Engineer: The target is a GNAT family acetyltransferase from Betaproteobacteria, and the binder is a 63-residue minibinder with two helices.

Target sequence: MSLLHSPSHPSAAQPPSPLRHLRVQPLRERPELIPELQAWFQAEWPGYYGPGGPGDARRDLLAYAQPDPAALPLGLVALQTDAKGSDGTERLCGFAAIKTEPFAPCPGLGPWAGAALVPQALRRQGIGLLLLQALVSEARALYRHQALHATTLFCATATSDSLMLRAGWRLRERVMHGGGEVRVYEVGVGAD

Starting binder: MSERRRLEDRFEELEEILDEWIRYGLKLVKKSGSPEALRRFLERVERVYEKFKERRRRREEER

The two are predicted to dock like this:
Amino acid sequence: MSLLHSPSHPSAAQPPSPLRHLRVQPLRERPELIPELQAWFQAEWPGYYGPGGPGDARRDLLAYAQPDPAALPLGLVALQTDAKGSDGTERLCGFAAIKTEPFAPCPGLGPWAGAALVPQALRRQGIGLLLLQALVSEARALYRHQALHATTLFCATATSDSLMLRAGWRLRERVMHGGGEVRVYEVGVGAD
Amino acid sequence: MSERRRLEDRFEELEEILDEWIRYGLKLVKKSGSPEALRRFLERVERVYEKFKERRRRREEER
Repeated sequence: MSLLHSPSHPSAAQPPSPLRHLRVQPLRERPELIPELQAWFQAEWPGYYGPGGPGDARRDLLAYAQPDPAALPLGLVALQTDAKGSDGTERLCGFAAIKTEPFAPCPGLGPWAGAALVPQALRRQGIGLLLLQALVSEARALYRHQALHATTLFCATATSDSLMLRAGWRLRERVMHGGGEVRVYEVGVGAD
Repeated sequence: MSERRRLEDRFEELEEILDEWIRYGLKLVKKSGSPEALRRFLERVERVYEKFKERRRRREEER
């Protein structure tokens, strides 16, 4: 499975709804979101996570929710509330992870940002950028606390060039994977 | 299928996942050998389960 699934094409949908507040937190704080995320993963990547596919969304999400704040893998969720927030209800609006599994075309590189997903109806509201920035911030914190020794975070994507460049990542190389070209981006998370 | 049954199925699925999350997390924390990590994880388990029970109780009262 691709390490980062890009946002969908821009839609002709209405301007963003009045969703006033976005925040990001680790999935380990919100494991009750796993059933919804499992459905998202299966719908978004049916060849990998669907029936008969090689992936196991539940197992992957449980790993992303592992309890040690100083360890990888690490899943992050983006959540929205209305401006009033009167009932305190938060809606899941995005997900992304830092993964420890190697990427076969680049076996010496890691860790990898990936499993990024923002529902199509919620795209073009900056949620993908927010999640990517939060992943980098988490990786930098892990490095500062000596829980991550790698100085670079990578992302492989076929379709997210604009997002990666806006987030300040640099194109490192292009590789062939899964019958198509994938671009590998990098960003520094340690030893500036 | 009734609306009440659909809600019960969703809570049952969530409870199964939370139980699996606890078992998985305990394996990782035990492997670390850290009593402090175990304490922190158990505190998180308690908080998550209390929120789950409260959500389920409120939904049942709405019925």

Where do they meet?

Analyst: On a largely helical patch of the target, from R28 to P35 and from R58 to P69, where prolines P31, P35 and P67 lie among charged side chains. All structures and binding effects here are model predictions, not experimental findings.

Engineer: Each step makes replacements in the parent, the best binder so far. W21, on helix 1, rests against target P31 and A65 and hydrogen-bonds to the A65 backbone. What does W21M do to predicted affinity?

Analyst: Reduces it, and the variant has no reliable pose. Methionine probably cannot stand in for a broad ring that also donates a hydrogen bond.

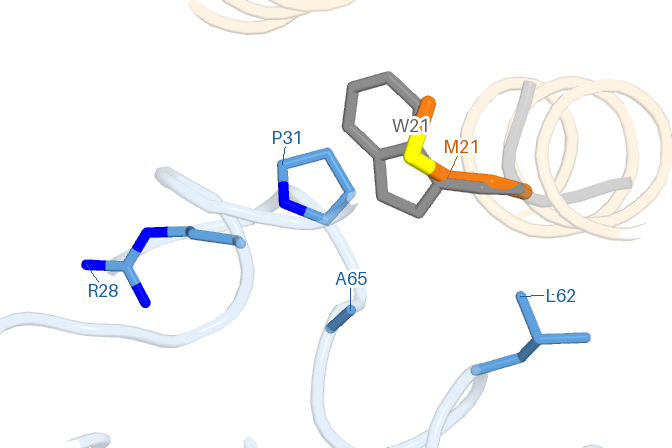
W21M (old side chain gray, new orange) with target R28, P31, L62 and A65 (blue). In every panel, a dashed line is a polar contact in that particular model; the text goes by what most predictions agree on, which may be fewer bonds.

Engineer: Binder E20 forms a salt bridge with target R58 and touches L62, while V48, on helix 2, meets target P31. Tell me whether the E20D, V48W variant gains or loses affinity.

Analyst: It loses predicted affinity, and its placement is uncertain. Aspartate may be too short or tryptophan too bulky; the effects cannot be separated.

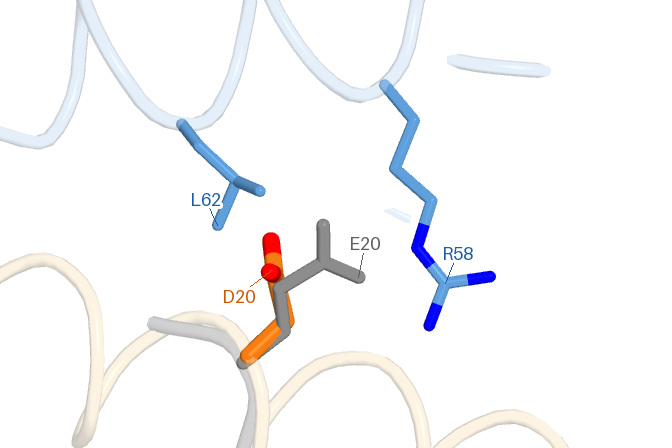
E20D overlaid on the parent's pose, with target R58 and L62.

Engineer: Binder I17 contacts target I34, P35 and R58. Will I17A let the binder engage more strongly?

Analyst: Yes, more strongly in the model, so it becomes the parent. A17 keeps only P35, and binder R44 loses its packing and salt bridge with target E29. Lost contacts don't explain a gain, though a small side chain may let the helix settle better.

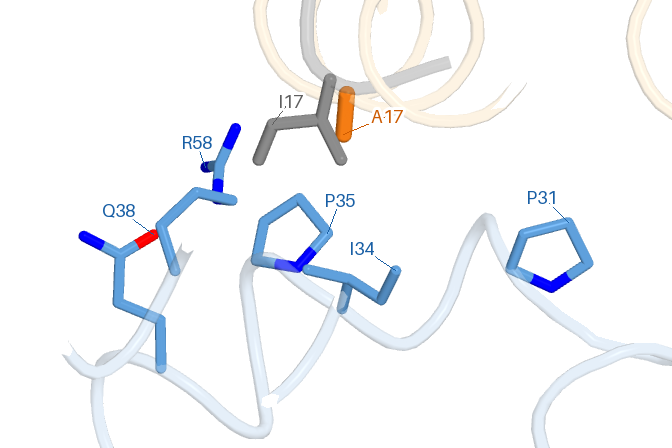
I17A with target P31, I34, P35, Q38 and R58.

Engineer: What does E20W alone do, replacing the partner of target R58 and L62?

Analyst: It sharply reduces predicted affinity and leaves no dependable pose. Tryptophan gives up the charge pairing and may crowd the site.

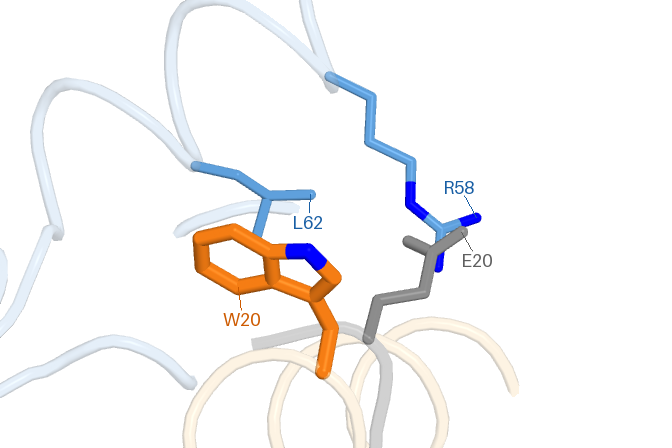
E20W with target R58 and L62.

Engineer: Binder L14 touches target E32 and P35, E20 pairs with target R58, and R44 lies against target R28. Does L14M, E20Y, R44D gain or lose?

Analyst: It loses heavily in the prediction, with no settled pose. Another aromatic at position 20 fits the previous result, but an acid at 44, near target E29, could also hurt.

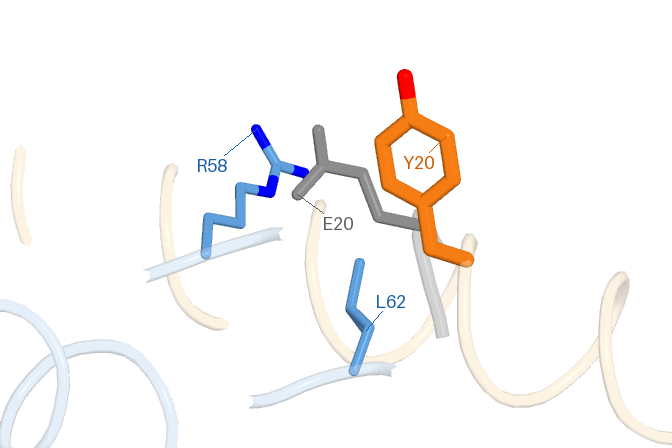
E20Y with target R58 and L62.

Engineer: On helix 2, R40 has no steady partner and F41 sits on target P67. Will R40L with F41L bind more strongly?

Analyst: No, far less strongly by prediction, and the model cannot place it confidently. I suspect the lost ring, since aromatic faces pack well on proline, but R40L may contribute.

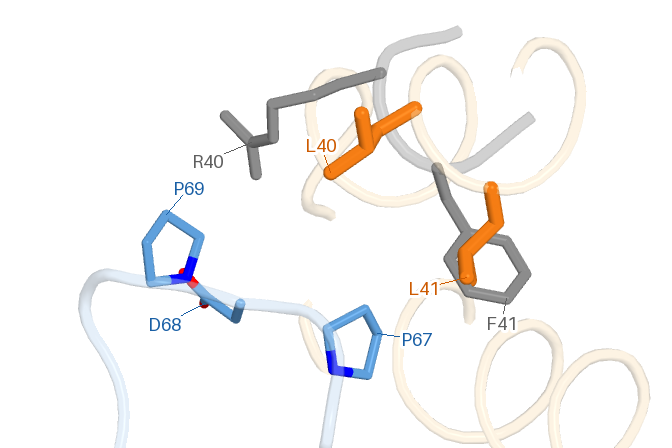
F41L and R40L overlaid on the parent's pose, with target P67, D68 and P69.

Engineer: What does F41M do by itself, at that same P67 contact?

Analyst: It greatly reduces predicted affinity, again without a trustworthy pose. This isolates position 41 and suggests that hydrophobicity alone is not enough there.

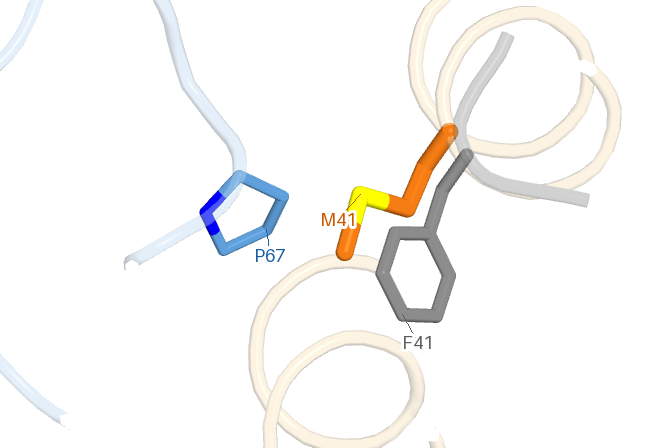
F41M overlaid on the parent's pose, with target P67.

Engineer: Along helix 1, E13 touches target P35, L14 touches E32 and P35, and L28 grazes Q66 and P67. Tell me whether E13R, L14F, L28V gains or loses.

Analyst: It loses predicted affinity. V28 packs against Q66 and P67, but R13 only brushes P35 and F14 gives up E32. Binder R44 shifts from target R28 to E29. Weaker packing around E32 and P35 may outweigh the rest.

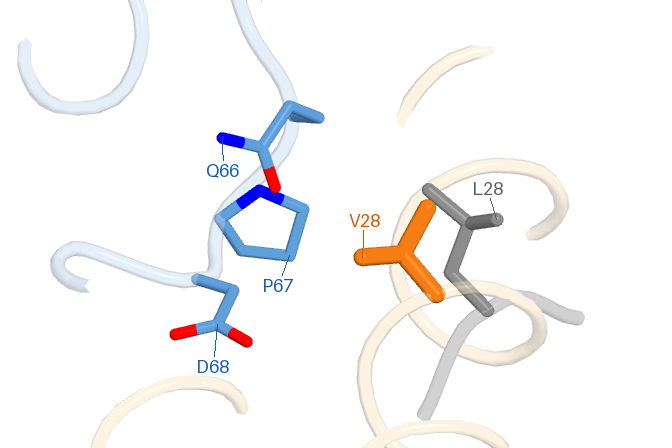
L28V with target Q66, P67 and D68.

Engineer: Binder E13, F41 and V48 rest on target P35, P67 and P31, respectively. Will E13Q, F41H, V48T engage more strongly?

Analyst: No, less strongly in the model. H41 and T48 keep their prolines, while Q13 hardly reaches P35. Binder L28 gains target Q66, and R44 regains its E29 salt bridge. Histidine's ring may preserve the pose, with the more polar side chains suiting the prolines less well.

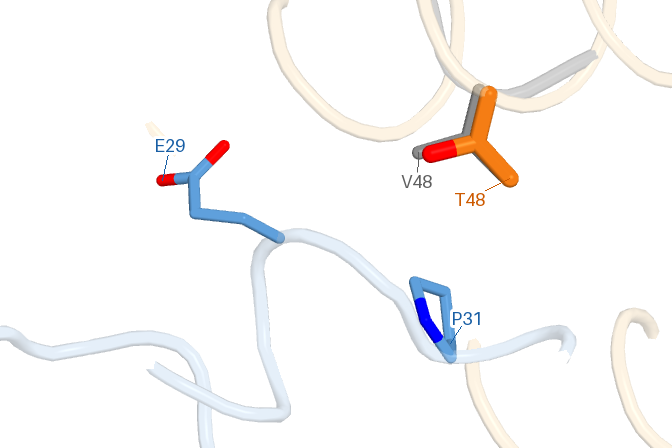
V48T with target E29 and P31.

Engineer: Binder L18 lies against target P31 and E32. What does L18Q do?

Analyst: It cuts predicted affinity steeply, and no clear pose emerges. A polar amide is probably a poor cover for the P31 ring.

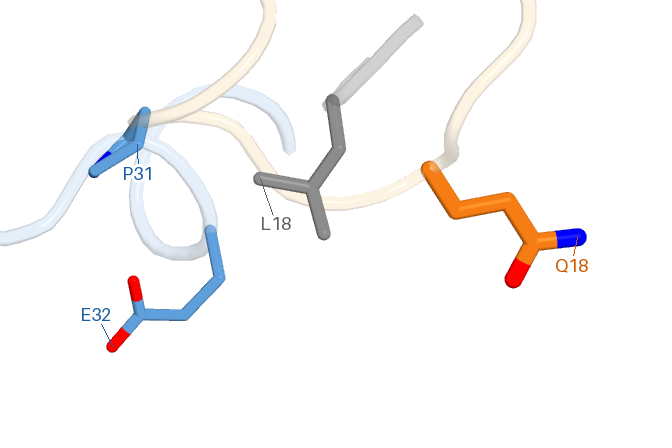
L18Q overlaid on the parent's pose, with target P31 and E32.

Engineer: Binder D9 has no steady target contact, and L14 touches target E32 and P35. Does D9V with L14E gain or lose?

Analyst: It gains a great deal of predicted affinity and becomes the parent. V9 has no lasting contact, and E14 keeps only E32. Binder W21 gains packing on target A65, while R44 forms a salt bridge with E29 and V48 packs against it. An acid beside an acid is no obvious benefit, so the binder may simply seat better overall. Neither replacement can take the credit alone.

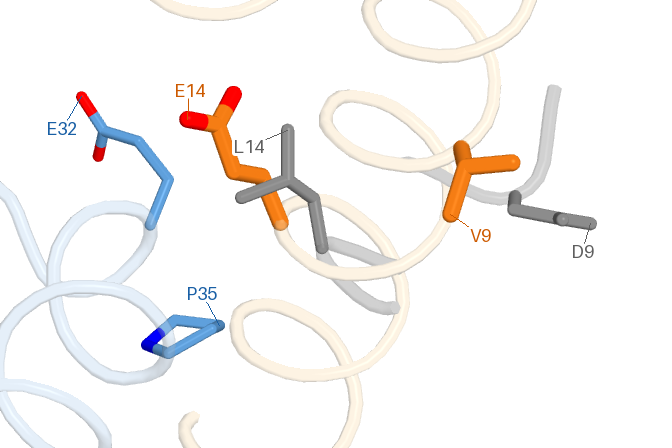
L14E and D9V with target E32 and P35.

Engineer: The binder's own R58 hydrogen-bonds to the backbone of target D87. Will R58N strengthen binding?

Analyst: No, predicted binding is about as strong, so the parent stays. N58 has no steady contact, which suggests that peripheral bond is worth little.

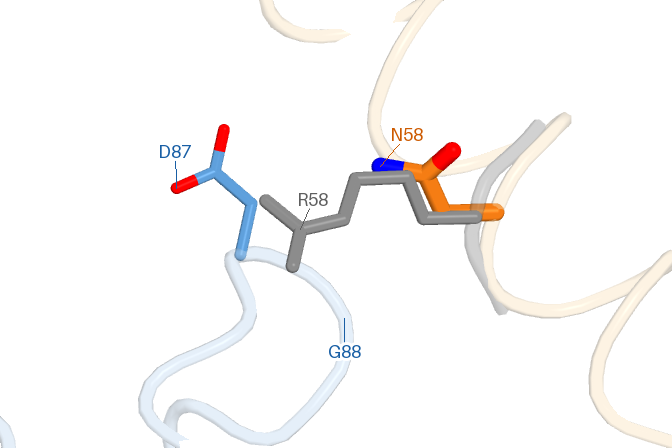
Binder R58N with target D87 and G88.

Engineer: Binder E14 touches target E32, and Y24 covers target L62, A63 and Q66. What do E14Y and Y24D do together?

Analyst: They reduce predicted affinity severely. Y14 adds P35, but D24 only skims L62. Binder R44 gains a hydrogen bond to the target's P67 backbone, but R44's salt bridge and V48's packing with E29 go, as does E13's contact with P35. Uncovering the patch under Y24 is a plausible cause, though not isolated.

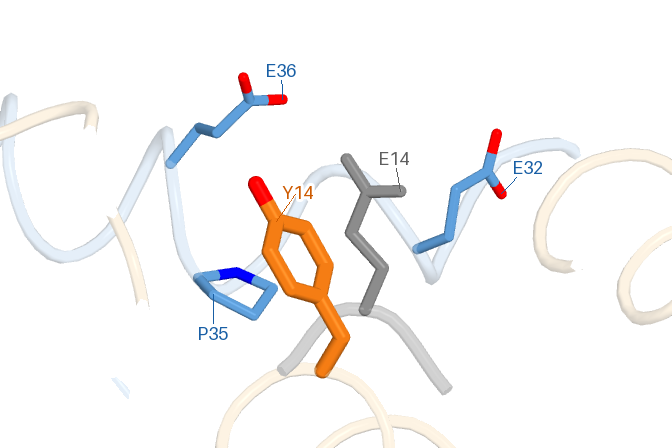
E14Y with target E32, P35 and E36.

Engineer: Tell me whether Y24F, on that same patch, gains or loses.

Analyst: Neither; predicted affinity is about unchanged, and the parent keeps tyrosine. F24 still covers target L62, A63 and Q66, although binder R55 loses a salt bridge to target E90. The hydroxyl seems dispensable.

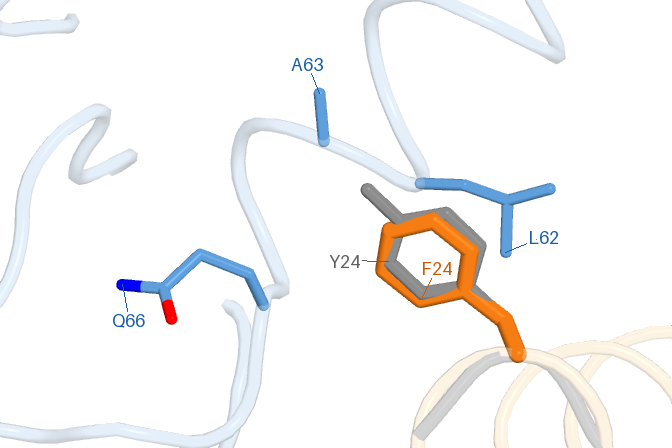
Y24F with target L62, A63 and Q66.

Engineer: Binder A17 touches target P35, Y24 covers the L62 patch, and R44 lies against target R28 while pairing with E29. Will A17V, Y24D, R44E engage more strongly?

Analyst: No, much less strongly in the model, with no credible pose. The ring at 24 is gone again, and E44 could repel target E29, but blame cannot be assigned.

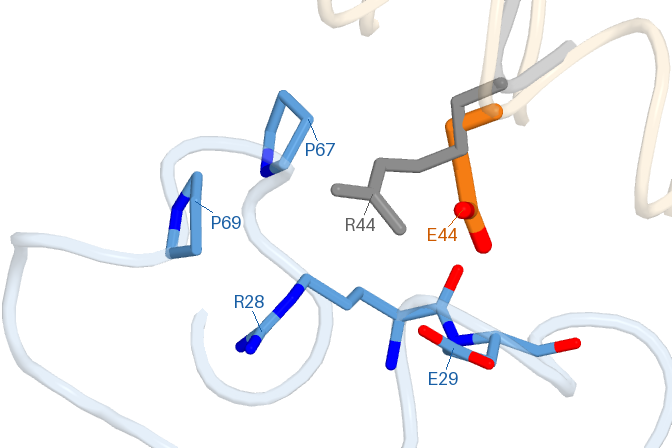
R44E overlaid on the parent's pose, with target R28, E29, P67 and P69.

Engineer: Binder A17 meets target P35, F41 meets P67, and V48 meets E29 and P31. What does A17Y, F41T, V48H do?

Analyst: It lowers predicted affinity drastically, and the pose is unresolved. Added bulk at 17 and the missing ring at 41 both fit earlier losses, and H48 may also sit badly.

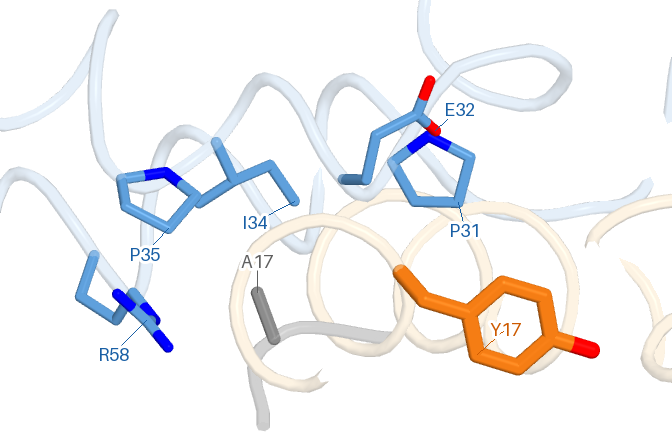
A17Y overlaid on the parent's pose, with target P31, E32, I34, P35 and R58.

Engineer: A37, K51 and R59, on helix 2, all lack steady target contacts. Does A37L, K51R, R59N gain or lose?

Analyst: It gains predicted affinity and becomes the parent. L37 packs against target D68, R51 hydrogen-bonds to the E29 backbone, and N59 stays free. Binder L28 and V29 gain packing on target P67, and R44 bonds to its backbone. Binder V48 loses target E29, F52 loses E32, and R55 is no longer near the like-charged target R23. A wider grip probably helps, though no replacement is isolated.

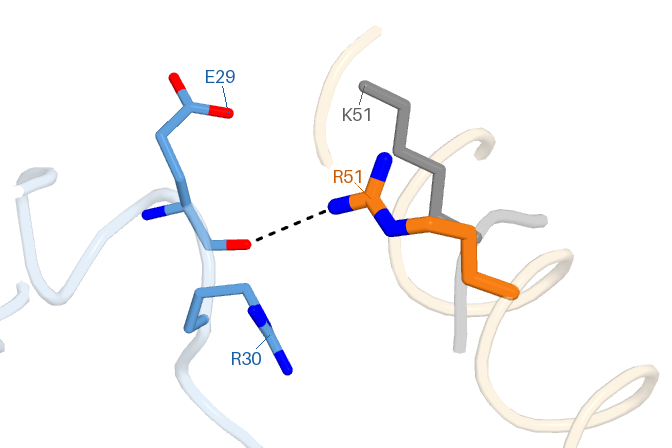
K51R with target E29 and R30.

Engineer: Binder A17 touches target P35, L18 touches P31 and E32, and V29 touches P67. Will A17V, L18V, V29A bind more strongly?

Analyst: No, less strongly by prediction. V17 reaches I34, P35 and R58, as isoleucine did, and V18 keeps its partners, but A29 lets go of P67. Binder R51 gains target R30, while E20 loses packing on target R58. Renewed bulk at 17 or thinner cover on the prolines could be responsible.

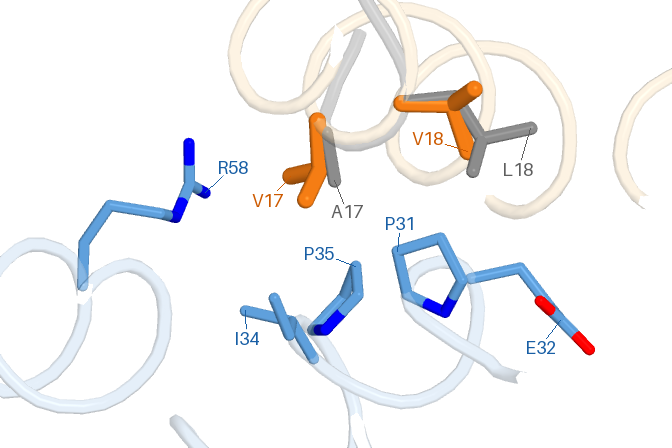
A17V and L18V with target P31, E32, I34, P35 and R58.

Engineer: Which design is best overall?

Analyst: The one carrying D9V, L14E, I17A, A37L, K51R and R59N. Its predicted binding is far better than the starting binder's, with a confidently modelled interface.

Final binder: MSERRRLEVRFEEEEEALDEWIRYGLKLVKKSGSPELLRRFLERVERVYERFKERRRRNEEER

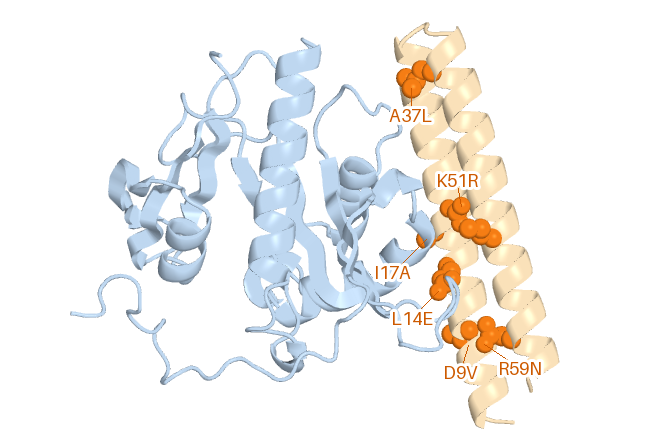
The final complex, with the target pale blue, the binder pale orange and side chains that differ from the start as orange spheres.

Engineer: What does this target want from a binder?

Analyst: The predictions favor covering its prolines with well-fitted side chains: binder L18, W21 and V48 around target P31, a small A17 at P35, and aromatic F41, joined by L28 and V29, at P67. W21 also supplies a hydrogen bond to the A65 backbone. They favor glutamate at binder position 20 opposite target R58, and tyrosine or phenylalanine at 24 over target L62, A63 and Q66.

With less certainty, because the evidence comes from combined replacements, they favor binder R44 and R51 facing target E29, L37 beside target D68, and V9 together with E14.

They disfavor methionine at binder positions 21 or 41, glutamine at 18, aromatics at 20, and probably bulk at 17 or acids at 24 or 44. Extra contacts alone are a poor guide, since alanine at 17 touches less of the target than isoleucine yet is predicted to bind better.